Q: The target is a heme-binding protein from Pseudomonadota, and this sequence may be one domain of it: MLILFLVFQTTFAAPVKPFLTLEMAKKIADVCEKKAKSEGWREVNIAIYDDGGNLKLFRRQDKAFLHSIKIAKLKGHTSAGLPRTTRDLGELNYKSGDRPLGIEEVPGFVIFPGGVPIITNDGYQIGGVGVSGATGDQDEECAKVGITAISSMLN
The starting binder is an 80-residue minibinder: SRERRRFYRELRSGVPEEDRPFVDYMFSLFRESDELYEHYRFKYRYYRRRGYSAEEVLRILRRNMRRQFGDLYEEYRRWR

Predicted complex (target, then binder):
Amino acid sequence: MLILFLVFQTTFAAPVKPFLTLEMAKKIADVCEKKAKSEGWREVNIAIYDDGGNLKLFRRQDKAFLHSIKIAKLKGHTSAGLPRTTRDLGELNYKSGDRPLGIEEVPGFVIFPGGVPIITNDGYQIGGVGVSGATGDQDEECAKVGITAISSMLN
Amino acid sequence: SRERRRFYRELRSGVPEEDRPFVDYMFSLFRESDELYEHYRFKYRYYRRRGYSAEEVLRILRRNMRRQFGDLYEEYRRWR
């Protein structure tokens, strides 16, 4: 009786892989959008991808330049697939002395600022954020402040 | 800006006449997107410093733009 009762009290928690929730994506987009508006930046598109390379959320500010829709998607997809910003990929691509590494020639990749990976505190990449419509530096800052705003969720 | 006009004139004058409509298209995109301007200006300077002619660099930029964004120029031409 007692031995059987103790066996029923054991619980096994399988390791839970962290994943990007819609709540996280909405908060990232809200904070980035508010930052861009408060700073008076050109209108942005915000594309957030999960670690499978699937679009989780897309937000277009009114009047955002239409070609920046595709650019935001490319930045987010690139940064969901690699644990590097699209800025860092650009630096890597041009680091060799004679020729670029060709990272920019891979379909679906871009190598200029505005893509930022979403990484948990213990090192799991759960997605990426792409922002386009302002300058590259502003786009990157928008993504970074959005990710910072969900830091308590990244444990 | 003065720098953008210099870049435009340098690139446009450095390529054959048949390529100039594409240069004009590129700079129409740059008016709408500072990040595209910054990216392609950096790429142009990168290859120029390595001995590529303006015409050779334009071919590289055009091929890259087609691969990344599709045939945006061909669509632009059809609708103009």
All structures here, and every call on whether binding rises or falls, are computed, and no measurement has confirmed them. If we make E32R+E35D+Y46F, do we lose affinity?

A: No, predicted affinity rises, and this variant becomes the incumbent. In helix 2, E32 has a salt bridge and a backbone hydrogen bond to the target's R42; R32 gives up both but still packs on the target's F65. In helix 3, D35 keeps E35's salt bridge to the target's K75 and hydrogen bond to its S132, and adds packing on its I71. Y46, also in helix 3, packs on the target's Y94 and P100, while F46 reaches its D98 and R99 as well. A ring without a polar hydroxyl may suit that patch, but the substitutions arrive together, so none earns the credit alone.

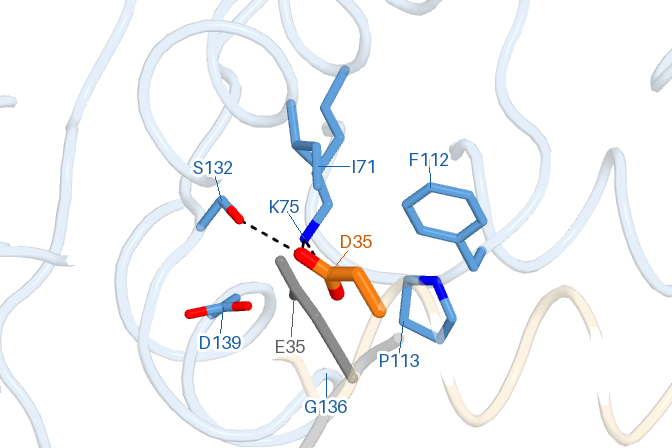
Close-up of E35D, old side chain gray and new one orange, with the target's I71, K75, F112 and S132 among the residues in blue. In every panel, a dashed line is a polar contact in that particular model; the discussion ignores those that don't recur across predictions.

Q: Would the L29Q+F46Y variant be a stronger or a weaker candidate for binding the target?

A: Weaker, by prediction, so the incumbent stays. L29, in helix 2, only grazes the target's H67, and Q29 does little more, brushing H67 and F65. At position 46, tyrosine gives up the packing on the target's D98 and gains a side-chain hydrogen bond to the backbone of its R99. Perhaps the added polar group costs more than that bond returns, though L29Q may share the blame.

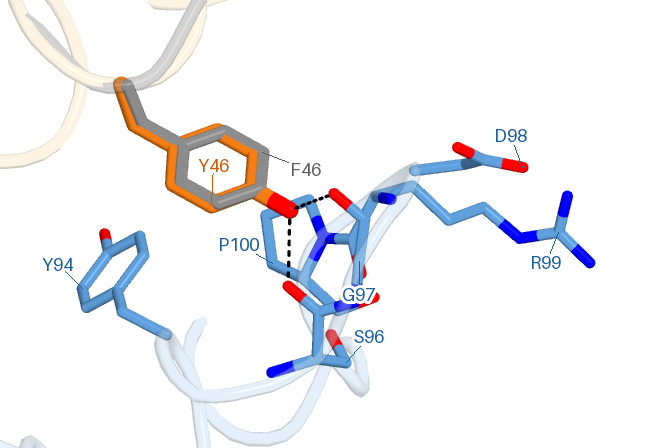
Close-up of F46Y with the target's Y94, D98, R99 and P100.

Q: K43R+L72F, in helices 3 and 5: keep or toss, binding-wise?

A: Toss; predicted binding worsens by a large margin. Yet R43 keeps K43's salt bridges to the target's E104 and E105 and adds a hydrogen bond to its Y94, and F72 still packs on the target's H67 as L72 does. Elsewhere, the binder's D34 swaps a hydrogen bond to the backbone of the target's G136 for a salt bridge to its R42. These contacts don't explain so large a drop.

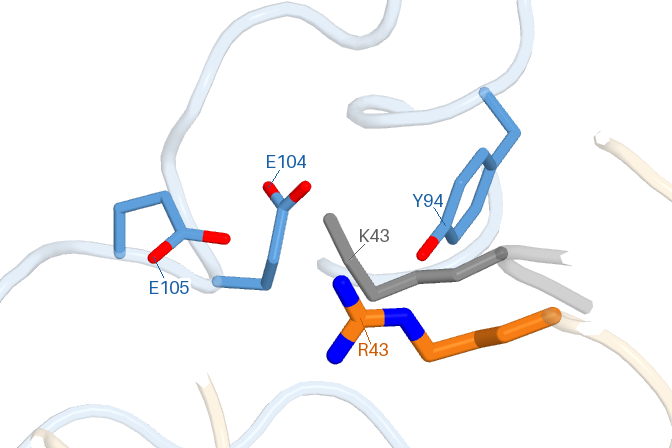
Close-up of K43R with the target's Y94, E104 and E105.

Q: Is the R31S+R50E+E75G variant predicted to be the better binder here?

A: No, it is predicted far worse. In helix 2, S31 keeps the backbone hydrogen bond that R31 makes to the target's R42. In helix 3, R50 packs on the target's D98 and hydrogen-bonds to the backbone of its G97 and D98; E50 merely skims them. In helix 5, E75's hydrogen bond to the target's H67 disappears with glycine. A likely factor is that E50 brings a negative charge to the negative D98, but the loss at position 75 could matter too.

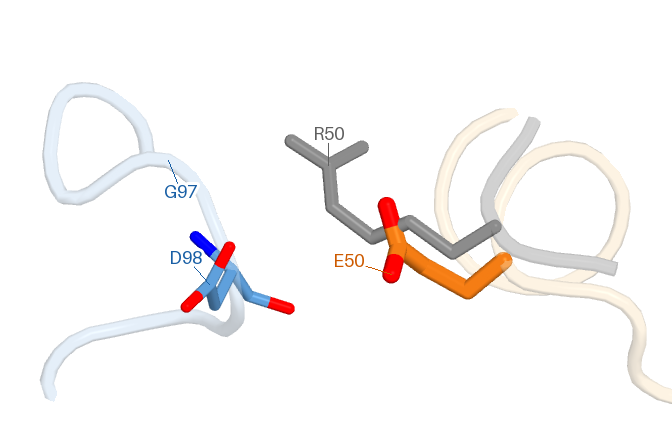
Close-up of R50E with the target's G97 and D98.

Q: What happens to binding in the R32Y+Y47V+L72V variant?

A: It likely goes down, and by a lot. Y32 still packs on the target's F65, and its backbone gains a hydrogen bond to the target's R42. V72 still packs on the target's H67. The clearest loss is in helix 3, where Y47 packs on the target's P100 and V47 has no steady contact. Valine may simply be too small to replace tyrosine there, though the other substitutions can't be cleared.

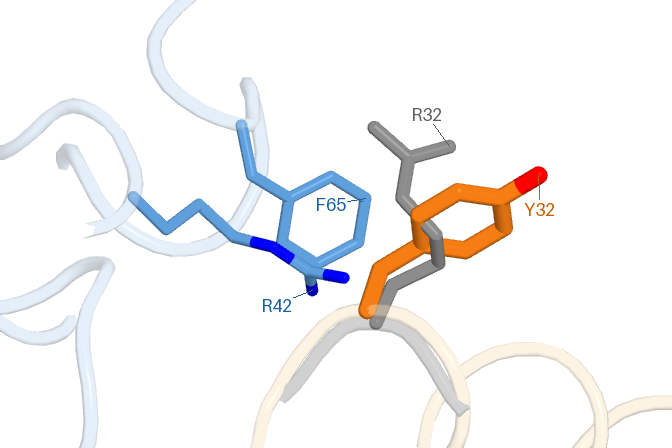
Close-up of R32Y with the target's R42 and F65.

Q: If we introduced D35E+K43M+F46Y, all in helix 3, should we expect the binder to improve?

A: No, expect a decline. E35 keeps the salt bridge to the target's K75 and the hydrogen bond to its S132, but trades packing on I71 for packing on S132 and G136. M43, being uncharged, loses the salt bridges to the target's E104 and E105. Y46 again exchanges packing on the target's D98 for a hydrogen bond to the backbone of R99. That same exchange accompanied the earlier L29Q+F46Y decline, which makes F46Y a suspect, not a proven cause.

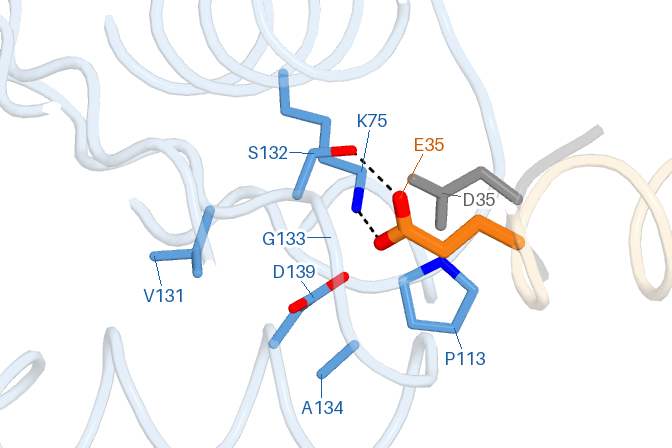
Close-up of D35E with the target's K75, S132, G133 and D139 among the residues shown.

Q: If we make S33N+E75Q, do we lose affinity?

A: Yes, predicted affinity falls sharply. N33, in the loop before helix 3, keeps S33's packing on the target's F65 and adds a hydrogen bond to its S68. Q75, in helix 5, loses E75's hydrogen bond to the target's H67, just as G75 does. Removing the negative charge may weaken the hold on H67. The binder's D34 also loses its hydrogen bond to the backbone of the target's G136, so the cause remains shared.

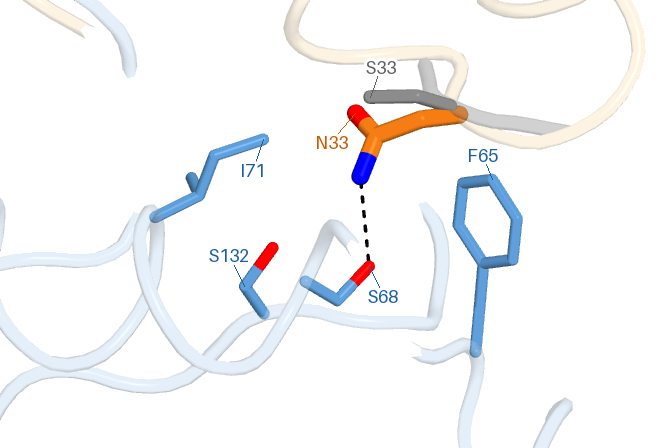
Close-up of S33N with the target's F65, S68, I71 and S132.

Q: Would the R32E+D34P+K43M variant be a stronger or a weaker candidate for binding the target?

A: Neither; it is predicted to be about equivalent, and the incumbent stays. E32 forms a salt bridge with the target's R42 and keeps packing on its F65. P34, in helix 3, loses D34's hydrogen bond to the backbone of G136 but packs on the target's R42, A134 and T135. M43 loses the salt bridges to the target's E104 and E105. One reading is that the opposite charge facing R42 offsets the charge pairing lost at position 43.

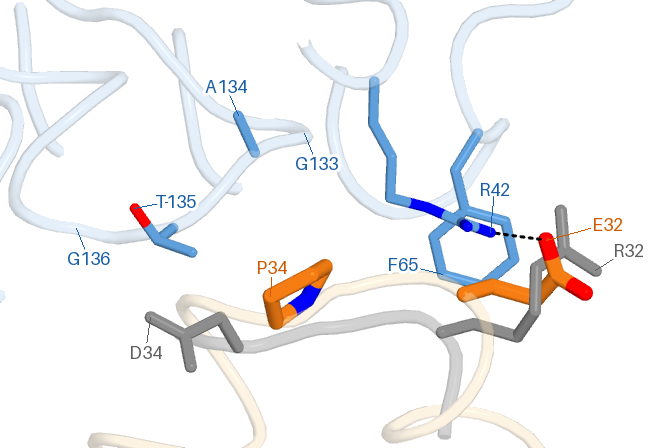
Close-up of D34P and R32E with the target's R42, F65, A134, T135 and G136 among the residues shown.

Q: F42W+F46I, both in helix 3: keep or toss, binding-wise?

A: Toss; predicted binding is far worse. F42 has only a light touch on the target's Y94, and W42 loses even that. I46 keeps the packing on the target's P100 but drops Y94, D98 and R99. Nearby, the binder's Y47 comes away from P100 and R50 loses its hydrogen bond to the backbone of G97. Isoleucine is greasy but has no ring, so greasiness alone may not be enough at position 46, with F42W a possible contributor.

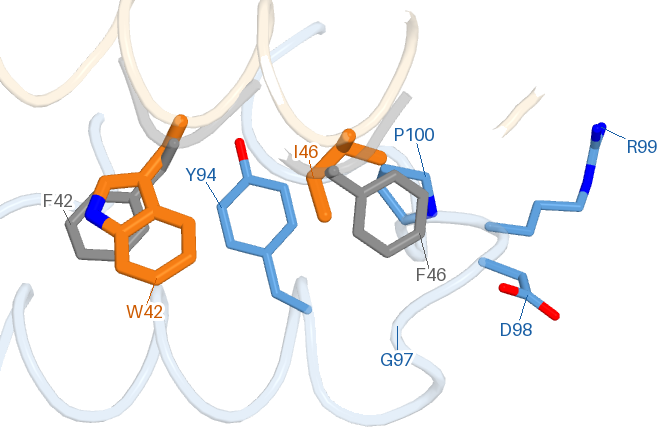
Close-up of F46I and F42W with the target's Y94, G97, D98, R99 and P100.

Q: Is the F46R+F69E variant predicted to be the better binder here?

A: No, it is predicted far worse. In the incumbent, F46 packs on the target's Y94, D98, R99 and P100, while F69, in the loop before helix 5, packs on its L74, V110 and F112. The variant's modelled placement is too uncertain for new contacts to be read. A plausible reason is that both substitutions put a charge where an aromatic ring was packing, and E69 would face a greasy patch.

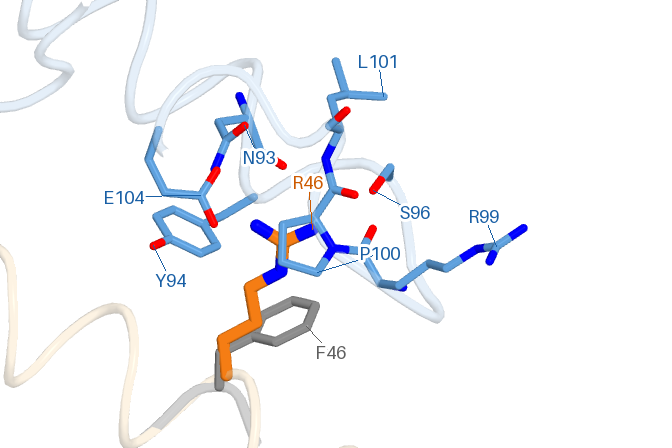
Close-up of F46R, laid onto the earlier design's pose, with the target's Y94, R99, P100 and E104 among the residues shown.

Q: What happens to binding in the R50Q+D71T+E75S variant?

A: It likely goes down. Q50 keeps a hydrogen bond to the backbone of the target's G97 but loses R50's contacts with D98. In helix 5, T71 grazes the target's K70 much as D71 does, and S75 loses the hydrogen bond to H67. Neutral glutamine lacks the positive charge that suits D98, which may explain part of the decline; E75S is an equally good candidate.

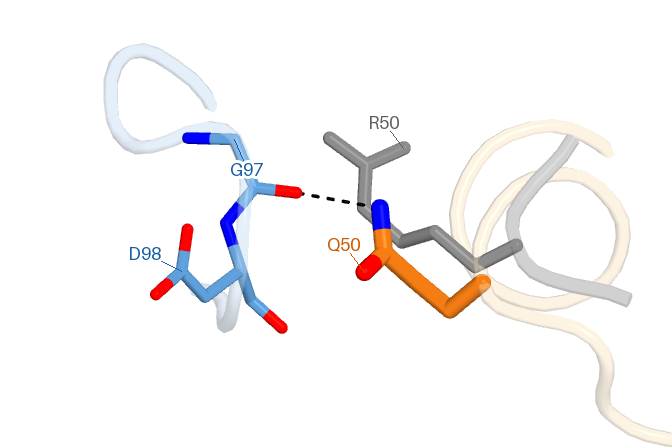
Close-up of R50Q with the target's G97 and D98.

Q: If we introduced R32M+F46L+Y47R, should we expect the binder to improve?

A: No, expect a large decline. The incumbent has R32 on the target's F65, F46 across its Y94, D98, R99 and P100, and Y47 on P100. With the variant's position poorly determined, the replacement contacts can't be described. L46, like I46, is greasy but ringless, so losing the aromatic side chain may again matter, although R32M and Y47R are not ruled out.

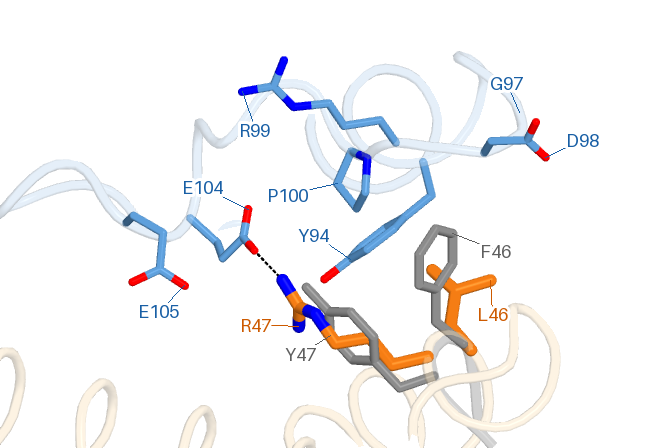
Close-up of F46L and Y47R with the target's Y94, D98, R99, P100 and E104 among the residues shown.

Q: If we make L36F+F69Y, do we lose affinity?

A: No, predicted affinity is kept, with no gain to displace the incumbent. In helix 3, F36 packs on the target's I71 just as L36 does. Y69 shifts its packing from the target's L74, V110 and F112 to I71. Both positions still carry large, mostly greasy side chains, which may be why the variant holds level.

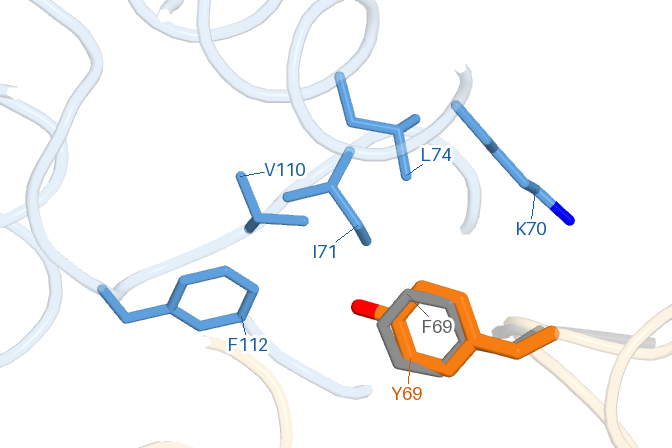
Close-up of F69Y with the target's K70, I71, L74, V110 and F112.

Q: Would the L36Y+K43Y variant be a stronger or a weaker candidate for binding the target?

A: Weaker, by a large predicted margin. L36 packs on the target's I71, and K43 has salt bridges to its E104 and E105. The model gives no dependable view of the tyrosines' contacts. Y43 lacks lysine's charge, but so does M43, which appears in a variant that holds level. Charge loss alone is therefore a weak explanation, and the cause stays open.

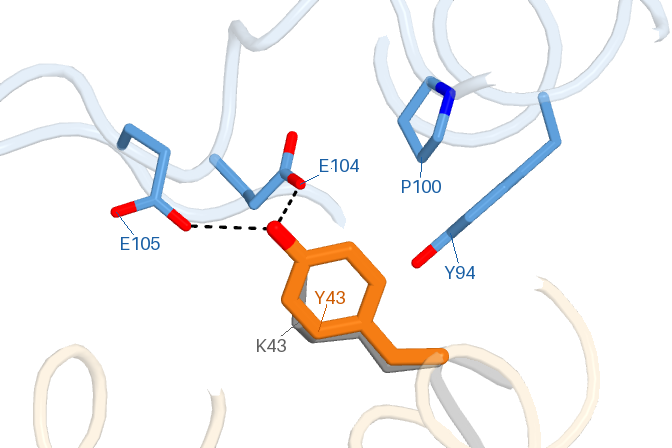
Close-up of K43Y with the target's Y94, P100, E104 and E105.

Q: P21R+L72M, in helices 2 and 5: keep or toss, binding-wise?

A: Keep; predicted binding improves, and this variant becomes the incumbent. Neither P21 nor R21 has steady contact with the target. L72 packs on the target's H67, and M72 packs on both H67 and I71. Methionine's long, flexible, greasy side chain may account for the wider contact, but any effect of P21R can't be separated from it.

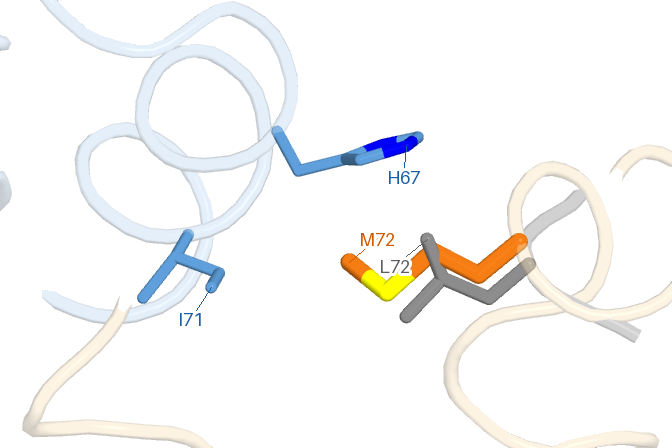
Close-up of L72M with the target's H67 and I71.

Q: Is the F46R+R50M+Q68V variant predicted to be the better binder here?

A: No, it is predicted far worse. In the incumbent, F46 packs around the target's Y94 and P100, R50 packs on D98 and hydrogen-bonds to the backbone of G97, and Q68, in helix 4, hydrogen-bonds to the backbone of E104, E105 and V106. The variant's contacts can't be trusted. Still, valine's side chain can't hydrogen-bond and methionine carries no charge, so polar links were probably lost along with the ring at position 46.

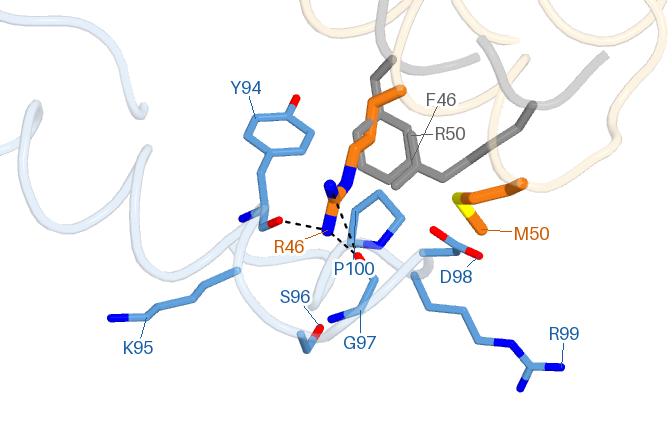
Close-up of F46R and R50M with the target's Y94, G97, D98, R99 and P100 among the residues shown.

Q: What happens to binding in the R31E+H39N+F42V variant?

A: It likely stays put, and the incumbent stays too. E31 loses R31's backbone hydrogen bond to the target's R42. In helix 3, N39 gives up H39's packing on the target's E104 but keeps F112, and V42 still packs on Y94 as F42 does. The packing that survives may be enough to hold binding level.

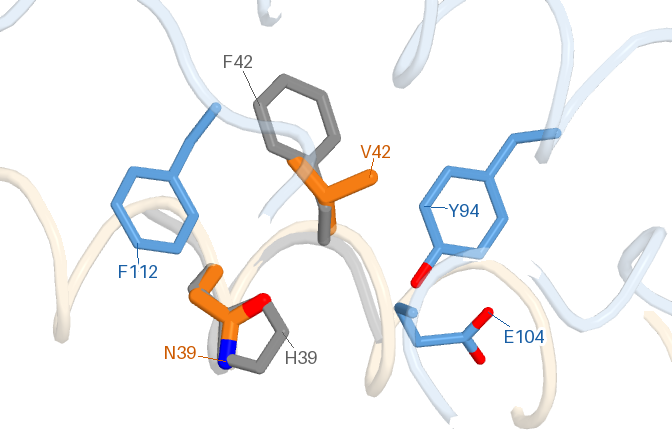
Close-up of H39N and F42V with the target's Y94, E104 and F112.

Q: If we introduced H39N+K43M+D71E, should we expect the binder to improve?

A: No, expect no meaningful change. N39 again keeps F112 and loses E104. M43 loses the salt bridges to the target's E104 and E105, and E71 loses D71's salt bridge to the target's K70. The contacts alone would suggest a decline, so they don't explain the level result.

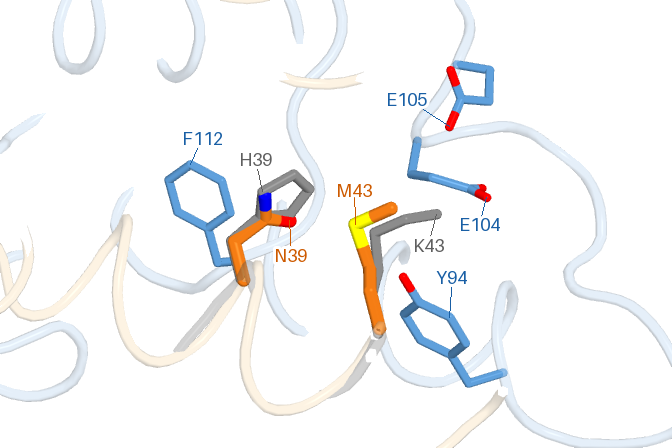
Close-up of K43M and H39N with the target's Y94, E104, E105 and F112.

Q: Which design is the overall best, and how does it compare with the start?

A: The P21R+L72M variant, which also carries E32R, E35D and Y46F. It is predicted to bind far better than the starting design. Its sequence: SRERRRFYRELRSGVPEEDRRFVDYMFSLFRRSDDLYEHYRFKYRFYRRRGYSAEEVLRILRRNMRRQFGDMYEEYRRWR

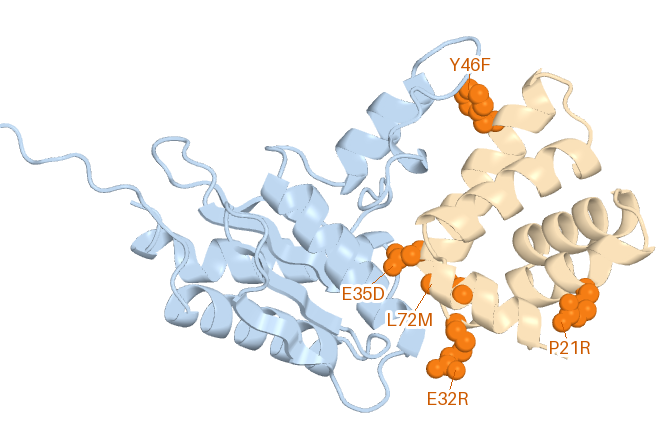
The whole final complex, target pale blue and binder pale orange, with the side chains that differ from the start as orange spheres.

Q: What does this target want from a binder?

A: The predictions favor a phenylalanine at position 46, against the target's Y94, D98, R99 and P100. Every variant that replaces it is predicted to be worse, whether with tyrosine, isoleucine, leucine or arginine, though always alongside other substitutions. Beside it, they favor arginine at 50, near D98 and the backbone of G97; glutamate, glutamine and methionine all appear in declining variants. Y47 on P100 also looks worth keeping.

In helix 5, E75 should probably stay to hold H67, since every variant without it declines. Position 72 wants a greasy side chain, with methionine favored over leucine, and phenylalanine and valine seen only in losing company. At 36 and 69, large greasy or aromatic side chains facing I71, L74 and V110 seem suitable, and a charge at 69 looks risky. D35 pairs with K75, and Q68 holds the backbone around E104; both are sensible to keep, on thinner evidence.

Positions 39 and 43 look more forgiving: H39N holds level in each variant that has it, and K43M does so in some. What to avoid is a negative charge beside D98, a charge in place of F46, or the loss of E75's link to H67. Since no substitution was tried alone, these remain leanings, not rules.